# Mutating a minibinder against a DUF1349 protein

The target is a DUF1349 domain-containing protein from Actinomycetota.

Target sequence: MDVDIETLTGPLSADAGTDWFIDPATGAATATAPLRLVAPDGDFQLKAHVRAQLSATFDAGALFVHGGPDTWAKLALERSPEGADTIVTVVTRGVSDDANGVAVPVPGETWLRVSRVGGVYAFHHSADGARWSLARLFTLGPVDGHRVGVSSQSPTGDGLTVSFTDVTLDPSTLADVRDSS

Starting binder, the first template: MTLREALRELGTAGYRGKYTEEQLRERYEQLREAARDLGGEDGRELRAIMDEFRRLLETPPPETPEEKLEMYKRSLPIILKFRDFKAEWVAKNR

Predicted structure:
Amino acid sequence: MDVDIETLTGPLSADAGTDWFIDPATGAATATAPLRLVAPDGDFQLKAHVRAQLSATFDAGALFVHGGPDTWAKLALERSPEGADTIVTVVTRGVSDDANGVAVPVPGETWLRVSRVGGVYAFHHSADGARWSLARLFTLGPVDGHRVGVSSQSPTGDGLTVSFTDVTLDPSTLADVRDSS
Amino acid sequence: MTLREALRELGTAGYRGKYTEEQLRERYEQLREAARDLGGEDGRELRAIMDEFRRLLETPPPETPEEKLEMYKRSLPIILKFRDFKAEWVAKNR
């Protein structure tokens, strides 16, 4: 099947109370935030320019890797409880393992990249779409049937629309996942 | 404070563990006041969730990390009920 990146481009709206998270303390699962996904073969690099007015805590726009209901990961531009717009990563293998990253230099705006290199995923972010910082290196097990794309969420807010522009999906292998130049 | 704002503030305080017990009590009281005049099935449903949460708040405030974790585990299912109520209520009132 041809991969149609136009599916991933443009605004994506989330209703109030929507998220993807499996709480590590309780196992409570939420899988209600909208996804737009494609199924690339082999290695790839998915990039997007992500913009949103994040107005409530945990409002976010994200790149998303879907392997199944309890096997997935997201790389998000997310409003923190402290009121900053930050890079957040979540890797879910049964329950969610989330990590807060750096605040973005321009509120409500960042570049995000998901790379697959063999059976390994890498998450990166960038202020300018050219120089990339590694956020997370991880696996989700066998990659057969994995899909990748975009998501938006408003877990405690009233809804959100996220803009995904300059979306590209490159079927290349990233040469060096740790070099930020 | 509007009902929408009170539900958001309680949800934010309870979701993903960024609260003190004092903050949760304050948010509950704000919600109780904001919900006072909500009638019909929505009012009955919300007050049932609020009664559940009030009973949790009647336990002694947690002091140790273990007690705080247990309070979080007991509170989260109720916080998720408030989230789901708000999502449906917001959708009806768009």
């Amino acid at each position: 099947m041809d991969v149609d990146i136009e599916t991933l481009t443009g605004p994506l709206s989330a209703d109030a109370g929507t998220d993807w998270f499996i709480d590590p303390a309780t196992g409570a699962a939420t899988a209600t935030a909208p996804l737009r996904l494609v199924a690339p073969d082999g290695d790839f690099q998915l990039k997007a320019h992500v913009r949103a007015q994040l107005s409530a805590t945990f409002d976010a726009g994200a790149l998303f890797v879907h392997g199944g209901p309890d096997t997935w990961a997201k790389l998000a531009l997310e409003r923190s409880p402290e009121g900053a717009d930050t890079i957040v990563t979540v890797v879910t293998r049964g329950v969610s393992d989330d990590a807060n990253g750096v605040a973005v230099p321009v509120p409500g705006e960042t570049w995000l990249r998901v790379s697959r290199v063999g059976g390994v995923y890498a998450f990166h972010h960038s202020a300018d779409g050219a120089r990339w910082s590694l956020a997370r290196l991880f696996t989700l097990g066998p990659v057969d049937g994995h899909r990748v794309g975009v998501s938006s969420q408003s877990p405690t807010g009233d809804g959100l629309t996220v803009s995904f522009t300059d979306v590209t999906l490159d079927p290349s292998t990233l040469a060096d996942v740790r070099d930020s130049s | 404070m509007t009902l929408r704002e009170a539900l958001r503030e309680l949800g934010t305080a309870g979701y993903r563990g960024k609260y003190t017990e004092e903050q949760l009590r304050e948010r509950y009281e704000q919600l109780r006041e904001a919900a006072r005049d909500l009638g019909g099935e929505d009012g009955r449903e919300l007050r049932a969730i609020m009664d559940e949460f009030r009973r949790l708040l009647e336990t002694p405030p947690p002091e140790t990390p273990e007690e705080k974790l247990e309070m979080y585990k007991r509170s989260l299912p109720i916080i998720l009920k408030f989230r789901d109520f708000k999502a449906e209520w917001v959708a009806k009132n768009r």

Every structure and outcome here is a computational prediction, and none has been checked by experiment.

## Helix 4 and the Tyr15–Arg16 loop

The first candidate carries R83M and K86L in helix 4. Binder Arg83 rests against target Gly17 and hydrogen-bonds to target Thr30, while binder Lys86 bonds to the target backbone at Thr156 and Gly157 and forms a salt bridge with Asp158. The pair is predicted to diminish binding sharply, and no reliable complex emerges. Hydrophobic side chains probably cannot replace those polar links.

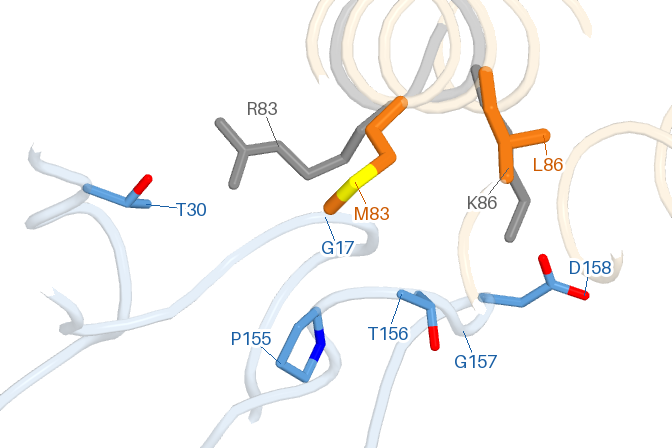
R83M and K86L, with old side chains gray, new ones orange, and target residues, including Thr30 and Asp158, blue. Only one of the repeated predictions is pictured each time, with dashes for its possible hydrogen bonds; the text goes by what most predictions agree on, which may be fewer bonds.

Next come K73I, L76N and K86H. Binder Lys73 lies against target Ala25 and Thr26, Leu76 against target Asp23 and Thr26, and Lys86 holds the target's Asp158 loop. Predicted binding is greatly diminished. The binder's placement is uncertain, so no single mutation can be blamed.

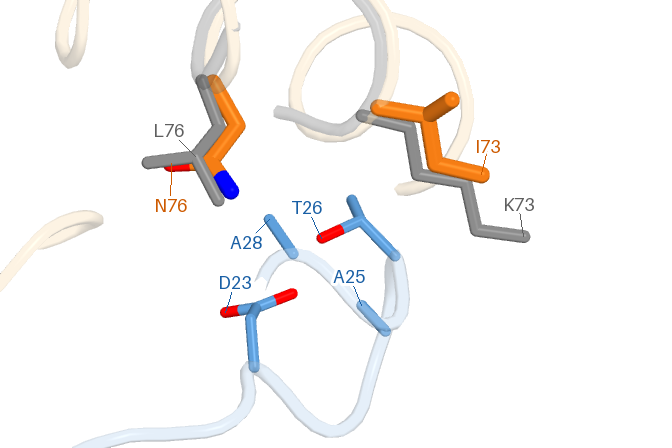
L76N and K73I, overlaid on the template's pose, near target Asp23, Ala25 and Thr26.

R16E is paired with L69I. Binder Arg16 forms salt bridges with target Asp19 and Glu78 and lies against target Phe21 and Phe58; Leu69 only grazes target Ala25. This candidate is expected to diminish binding severely and has no dependable bound position. A likely cause is repulsion between the new glutamate and the target's acids.

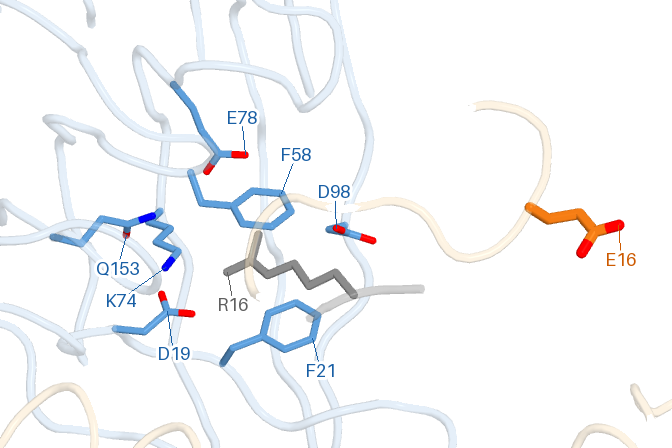
R16E, overlaid on the template's pose, among target Asp19, Phe21, Phe58 and Glu78.

R83F and K86F put aromatic rings where the binder bonds to target Thr30 and the Asp158 loop. Modelled binding diminishes steeply, leaving no trustworthy complex. Phenylalanine offers neither charge nor side-chain hydrogen bonds, again suggesting that at least one of these positions needs polarity.

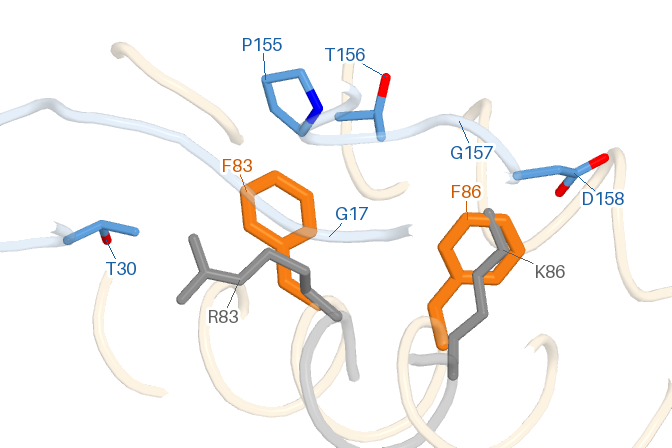
K86F and R83F near target Gly17, Thr30 and Asp158.

In L76M with V90I, the old leucine touches target Asp23 and Thr26, and the old valine skims target Asp158. The prediction is strongly diminished binding, with no settled placement. The contacts do not explain so large an effect from such conservative mutations.

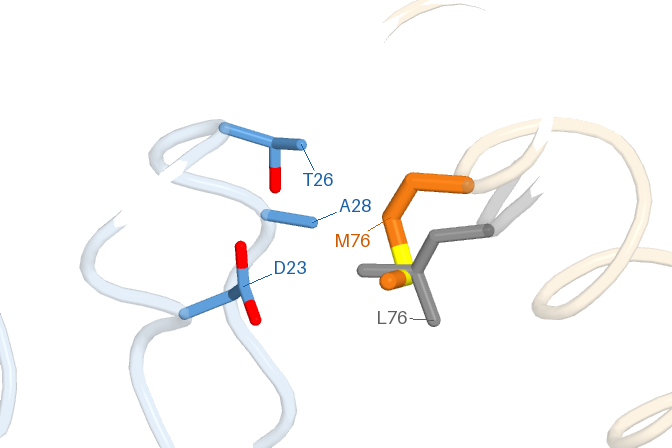
L76M, overlaid on the template's pose, near target Asp23, Thr26 and Ala28.

Another candidate combines R8I, R16K and A87T. Binder Arg8 brushes target Ala56 and Thr156, Arg16 bridges target Asp19 and Glu78, and Ala87 sits against target Ala16. Together the mutations are predicted to diminish binding. Binder Lys16 keeps target Asp19 and the phenylalanines but loses Glu78, perhaps because lysine cannot span acids as arginine's broad tip can. Binder Thr87 adds a hydrogen bond to the target's Ala16 backbone, Ile8 stays marginal, and Lys86 loses its bond to target Thr156.

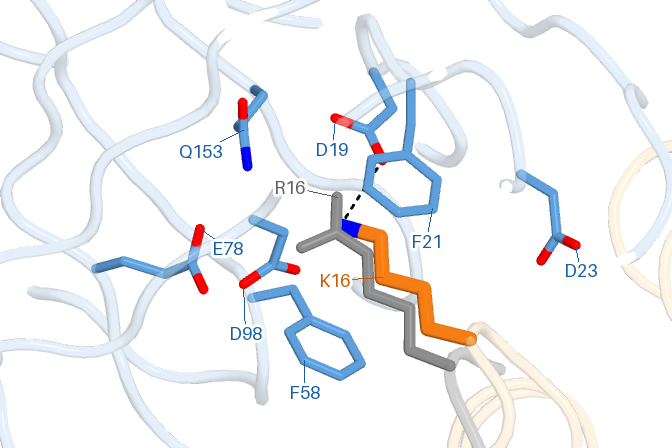
R16K among target Asp19, Phe21, Phe58 and Glu78.

Y15M, R16K and Y72H follow. Beside Arg16 and its salt bridges, binder Tyr15 hydrogen-bonds to target Asp19 and nestles against target Phe58, Pro155 and Thr156. Binder Tyr72 bonds to target Asp23 and touches Ala25. Computed binding is heavily diminished, and the complex is unresolved. Since the previous R16K candidate fares less badly, losing one or both tyrosines probably adds to the damage.

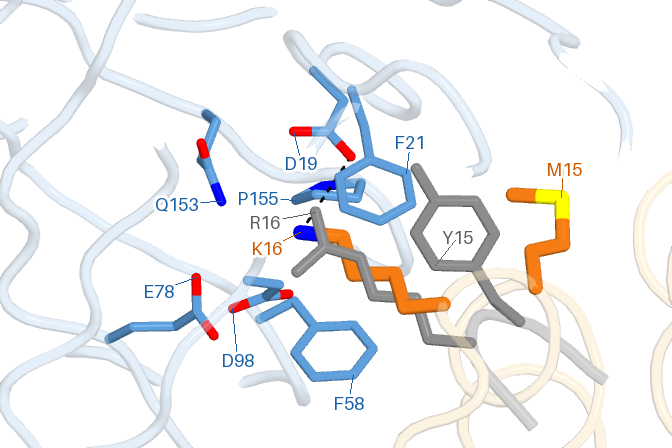
R16K and Y15M near target Asp19, Phe58, Glu78 and Pro155.

## The rim and the outer surface

G11V and K73I alter a helix 1 glycine that hardly reaches target Thr156 and the lysine lying against target Ala25 and Thr26. The pair is predicted to boost binding greatly, and this candidate becomes the template. Binder Val11 now fits against target Thr156, Ile73 keeps the lysine's partners, and Val90 settles against target Asp158. Valine may fill a gap and isoleucine may suit an uncharged patch, but their contributions cannot be separated.

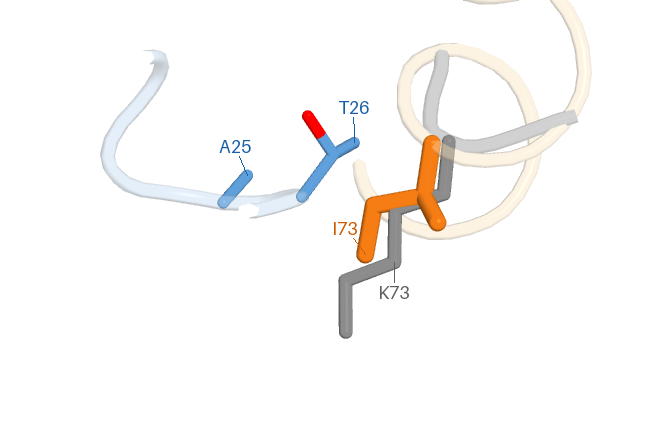
K73I beside target Ala25 and Thr26.

E21D, Q30E and E88A change binder residues with no lasting target contact. Predicted binding is essentially unchanged, so the template stays. The replacements also remain out of contact, which probably explains the tolerance. Binder Val11 loses its fit against target Thr156, hinting that this contact alone does not account for the preceding gain.

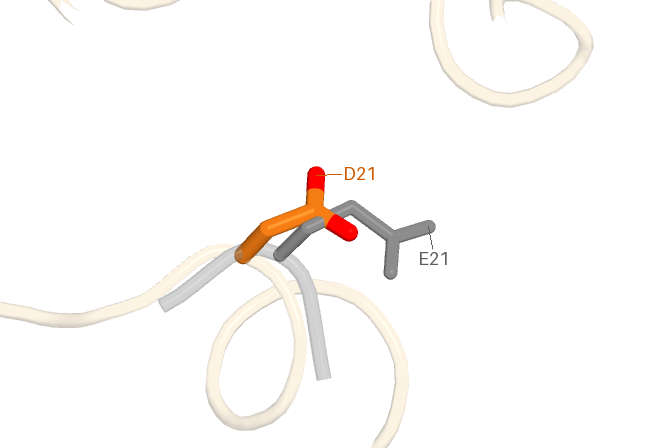
E21D, with no target residue near enough to draw.

## The tyrosines and their neighbours

R8L and Y15T replace an arginine that skims target Thr156 and the tyrosine that links target Asp19, Phe58, Pro155 and Thr156. Binding is expected to diminish drastically, and the binder finds no convincing position. Threonine has a hydroxyl but is probably too short to do the tyrosine's job.

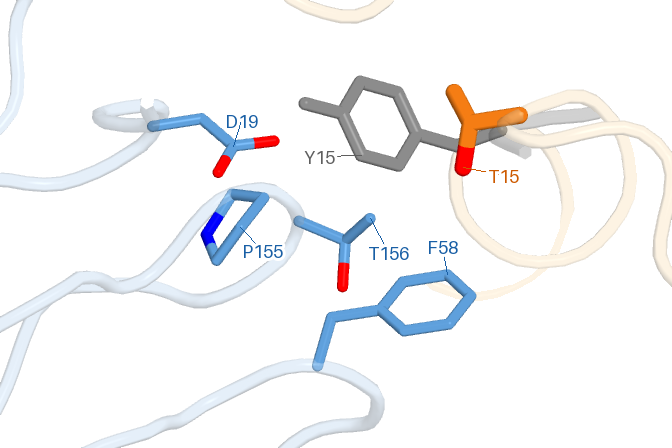
Y15T near target Asp19, Phe58, Pro155 and Thr156.

Y15T with R16A changes both binder loop residues that engage target Asp19 and Phe58. The result is a steep fall in predicted binding, without a credible complex. These small side chains presumably give up both the aromatic packing and the salt bridges.

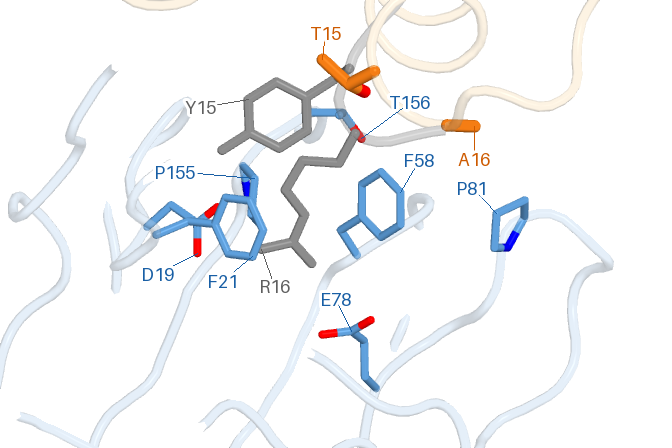
R16A and Y15T near target Asp19, Phe21, Phe58 and Glu78.

Y72F comes with A87V. Binder Tyr72 hydrogen-bonds to target Asp23 and leans on it and Ala25, while binder Ala87 meets target Ala16. Modelled binding is greatly diminished. The binder adopts a different pose, with Phe72 against target Ala52, Gln53 and Gly108, and Val87 lacking a stable partner. Either the missing hydroxyl or crowding at position 87 could disfavor the original arrangement.

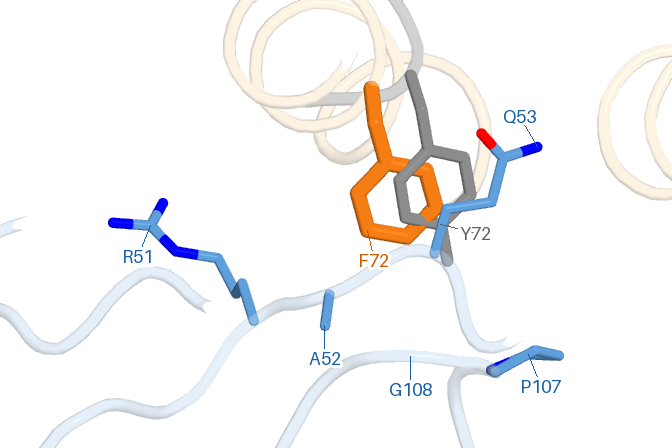
Y72F, with the two binders superimposed, near target Ala52, Gln53 and Gly108.

The next mutations are R4M, I73V and R83A. Binder Arg4 forms a salt bridge with target Asp158, Ile73 covers target Ala25 and Thr26, and Arg83 reaches target Gly17 and Thr30. They are predicted to diminish binding severely, and no firm placement results. Every candidate lacking Arg83 shares this fate, which implicates that residue without isolating it.

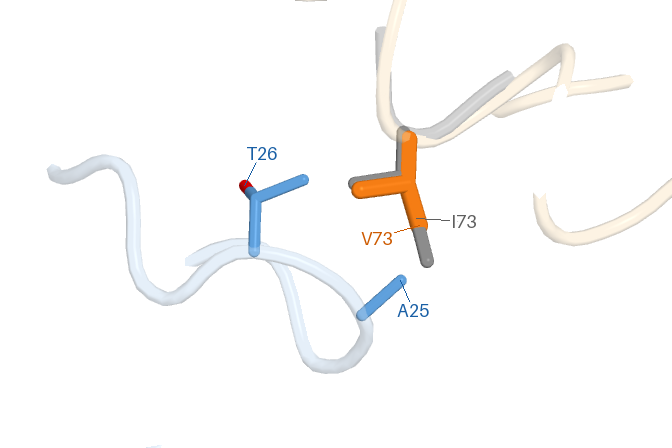
I73V beside target Ala25 and Thr26.

R8G and Y15F act on the arginine grazing target Thr156 and the tyrosine bonded to target Asp19. Computed binding diminishes sharply, with no reliable bound structure. Phenylalanine retains the ring, so the hydroxyl may matter, although glycine could also destabilize helix 1.

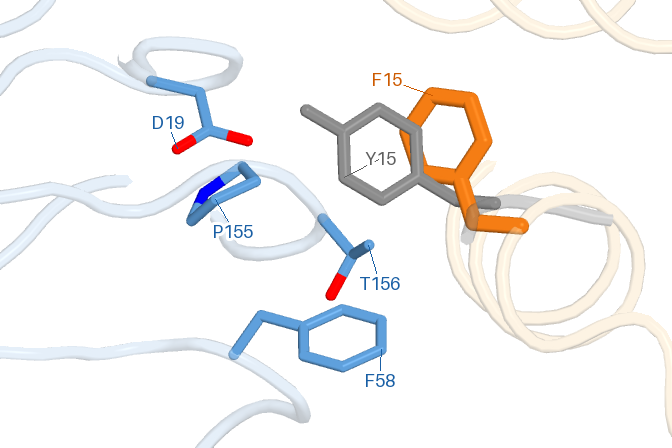
Y15F, overlaid on the template's pose, near target Asp19, Phe58 and Pro155.

Y15M, R16Y and A87L change the binder loop facing target Asp19 and Phe58, along with the alanine beside target Ala16. Predicted binding is much diminished. Binder Tyr16 hydrogen-bonds to target Asp19 and contacts Phe21, Phe58 and Pro155, but binder Met15 merely brushes target Thr156. Binder Leu87 spreads over target Ala16 and Gly17, possibly displacing Arg83, which loses its contacts. Lys86 also releases the target's Thr156 backbone. New salt bridges from binder Arg8 and Lys18 to target Asp158 and Asp98, respectively, apparently cannot compensate.

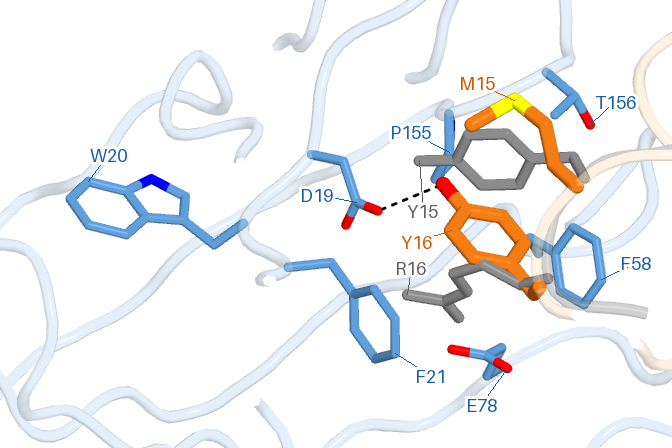
R16Y and Y15M among target Asp19, Phe21, Phe58 and Pro155.

## Around target Thr26 and Asp158

I73A and K86H replace the isoleucine on target Ala25 and Thr26 and the lysine holding the target's Asp158 loop. Predicted binding holds about level, and the template is retained. Binder Ala73 scarcely reaches target Thr26, but His86 hydrogen-bonds to target Asp158, and Arg8 gains a salt bridge to the same acid. Position 86 thus seems able to do without lysine when Asp158 keeps polar partners.

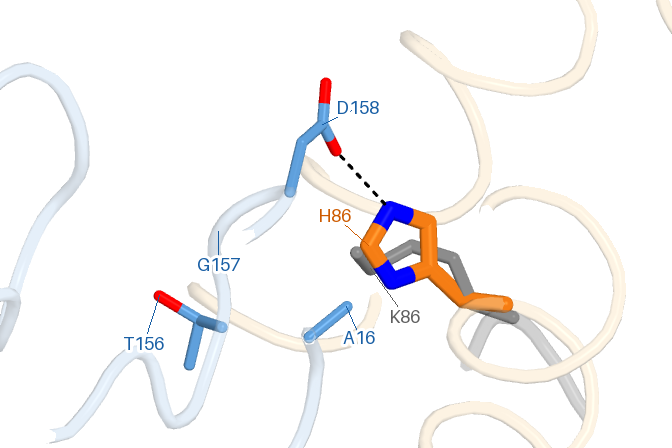
K86H near target Ala16, Thr156, Gly157 and Asp158.

L76M and L80F mutate one leucine resting on target Asp23 and Thr26 and another just reaching target Ala28. This candidate is expected to diminish binding. Binder Phe80 makes fuller contact with target Ala28, but Met76 draws away from its partners. Farther off, binder Tyr15 and Arg16 lose their bonds to target Asp19, and Arg16 trades target Phe21 for Pro81 and Glu82. Added bulk on helix 4 may shift the binder enough to unseat its loop.

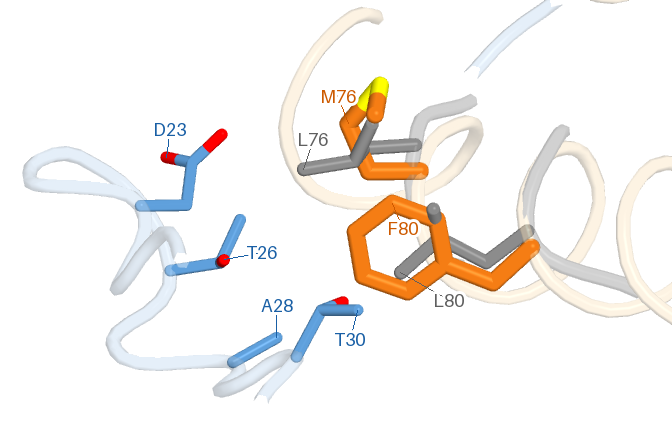
L76M and L80F near target Asp23, Thr26, Ala28 and Thr30.

K18H, L76N and K86H arrive together. Binder Lys18 has no consistent partner, Leu76 touches target Asp23 and Thr26, and Lys86 holds the target's Asp158 loop. The combination is predicted to boost binding and becomes the template. Binder His18 lies against target Phe58 and Pro81, Asn76 hydrogen-bonds to target Thr26, and His86 bonds to target Asp158. Binder Arg8 takes over the Asp158 salt bridge from Arg4, while Arg16 loses its bridge to target Glu78. The added ring contact and hydrogen bonds plausibly outweigh the losses, though no one mutation can claim the gain.

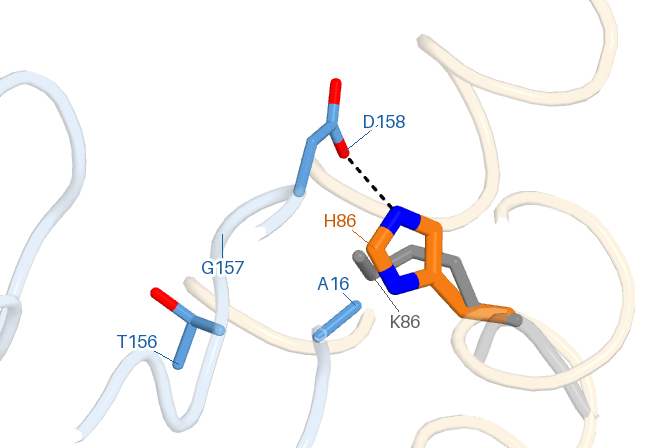
K86H beside target Thr156, Gly157 and Asp158.

## The whole interface

The best design carries G11V, K18H, K73I, L76N and K86H, which together are predicted to boost binding greatly over the start.

Its sequence: MTLREALRELVTAGYRGHYTEEQLRERYEQLREAARDLGGEDGRELRAIMDEFRRLLETPPPETPEEKLEMYIRSNPIILKFRDFHAEWVAKNR

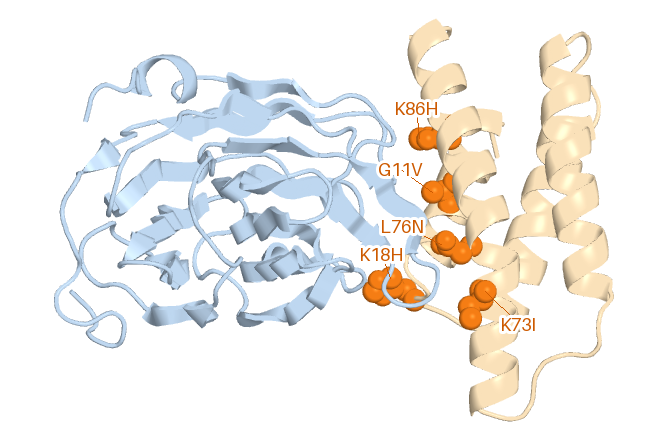
The final complex, with the target pale blue, the binder pale orange, and side chains that differ from the start as orange spheres.

Three of these mutations, K73I, L76N and K86H, sharply diminish predicted binding in the starting binder, yet belong to the best design alongside Val11 and His18. Their value appears to depend on context.

The predictions favor a binder loop with tyrosine at 15 and arginine at 16, supplying polar bonds to target Asp19 and broad surfaces against the region around target Phe58. In the best design, Arg16 also bridges to target Asp98. On helix 4 they favor keeping Tyr72 for target Asp23, Arg83 for target Thr30, and a small Ala87 against target Ala16. Target Asp158 appears to want a hydrogen-bond donor at binder position 86 and an arginine from helix 1. Around this core, the preferred binder combination is hydrophobic Val11 and Ile73, a histidine ring at 18 and polar Asn76.

Because mutations always come in groups, the warnings are inferences too. The predictions disfavor replacing Tyr15, Arg16 or Tyr72, making positions 83 and 86 hydrophobic, placing methionine at 76, and enlarging position 87.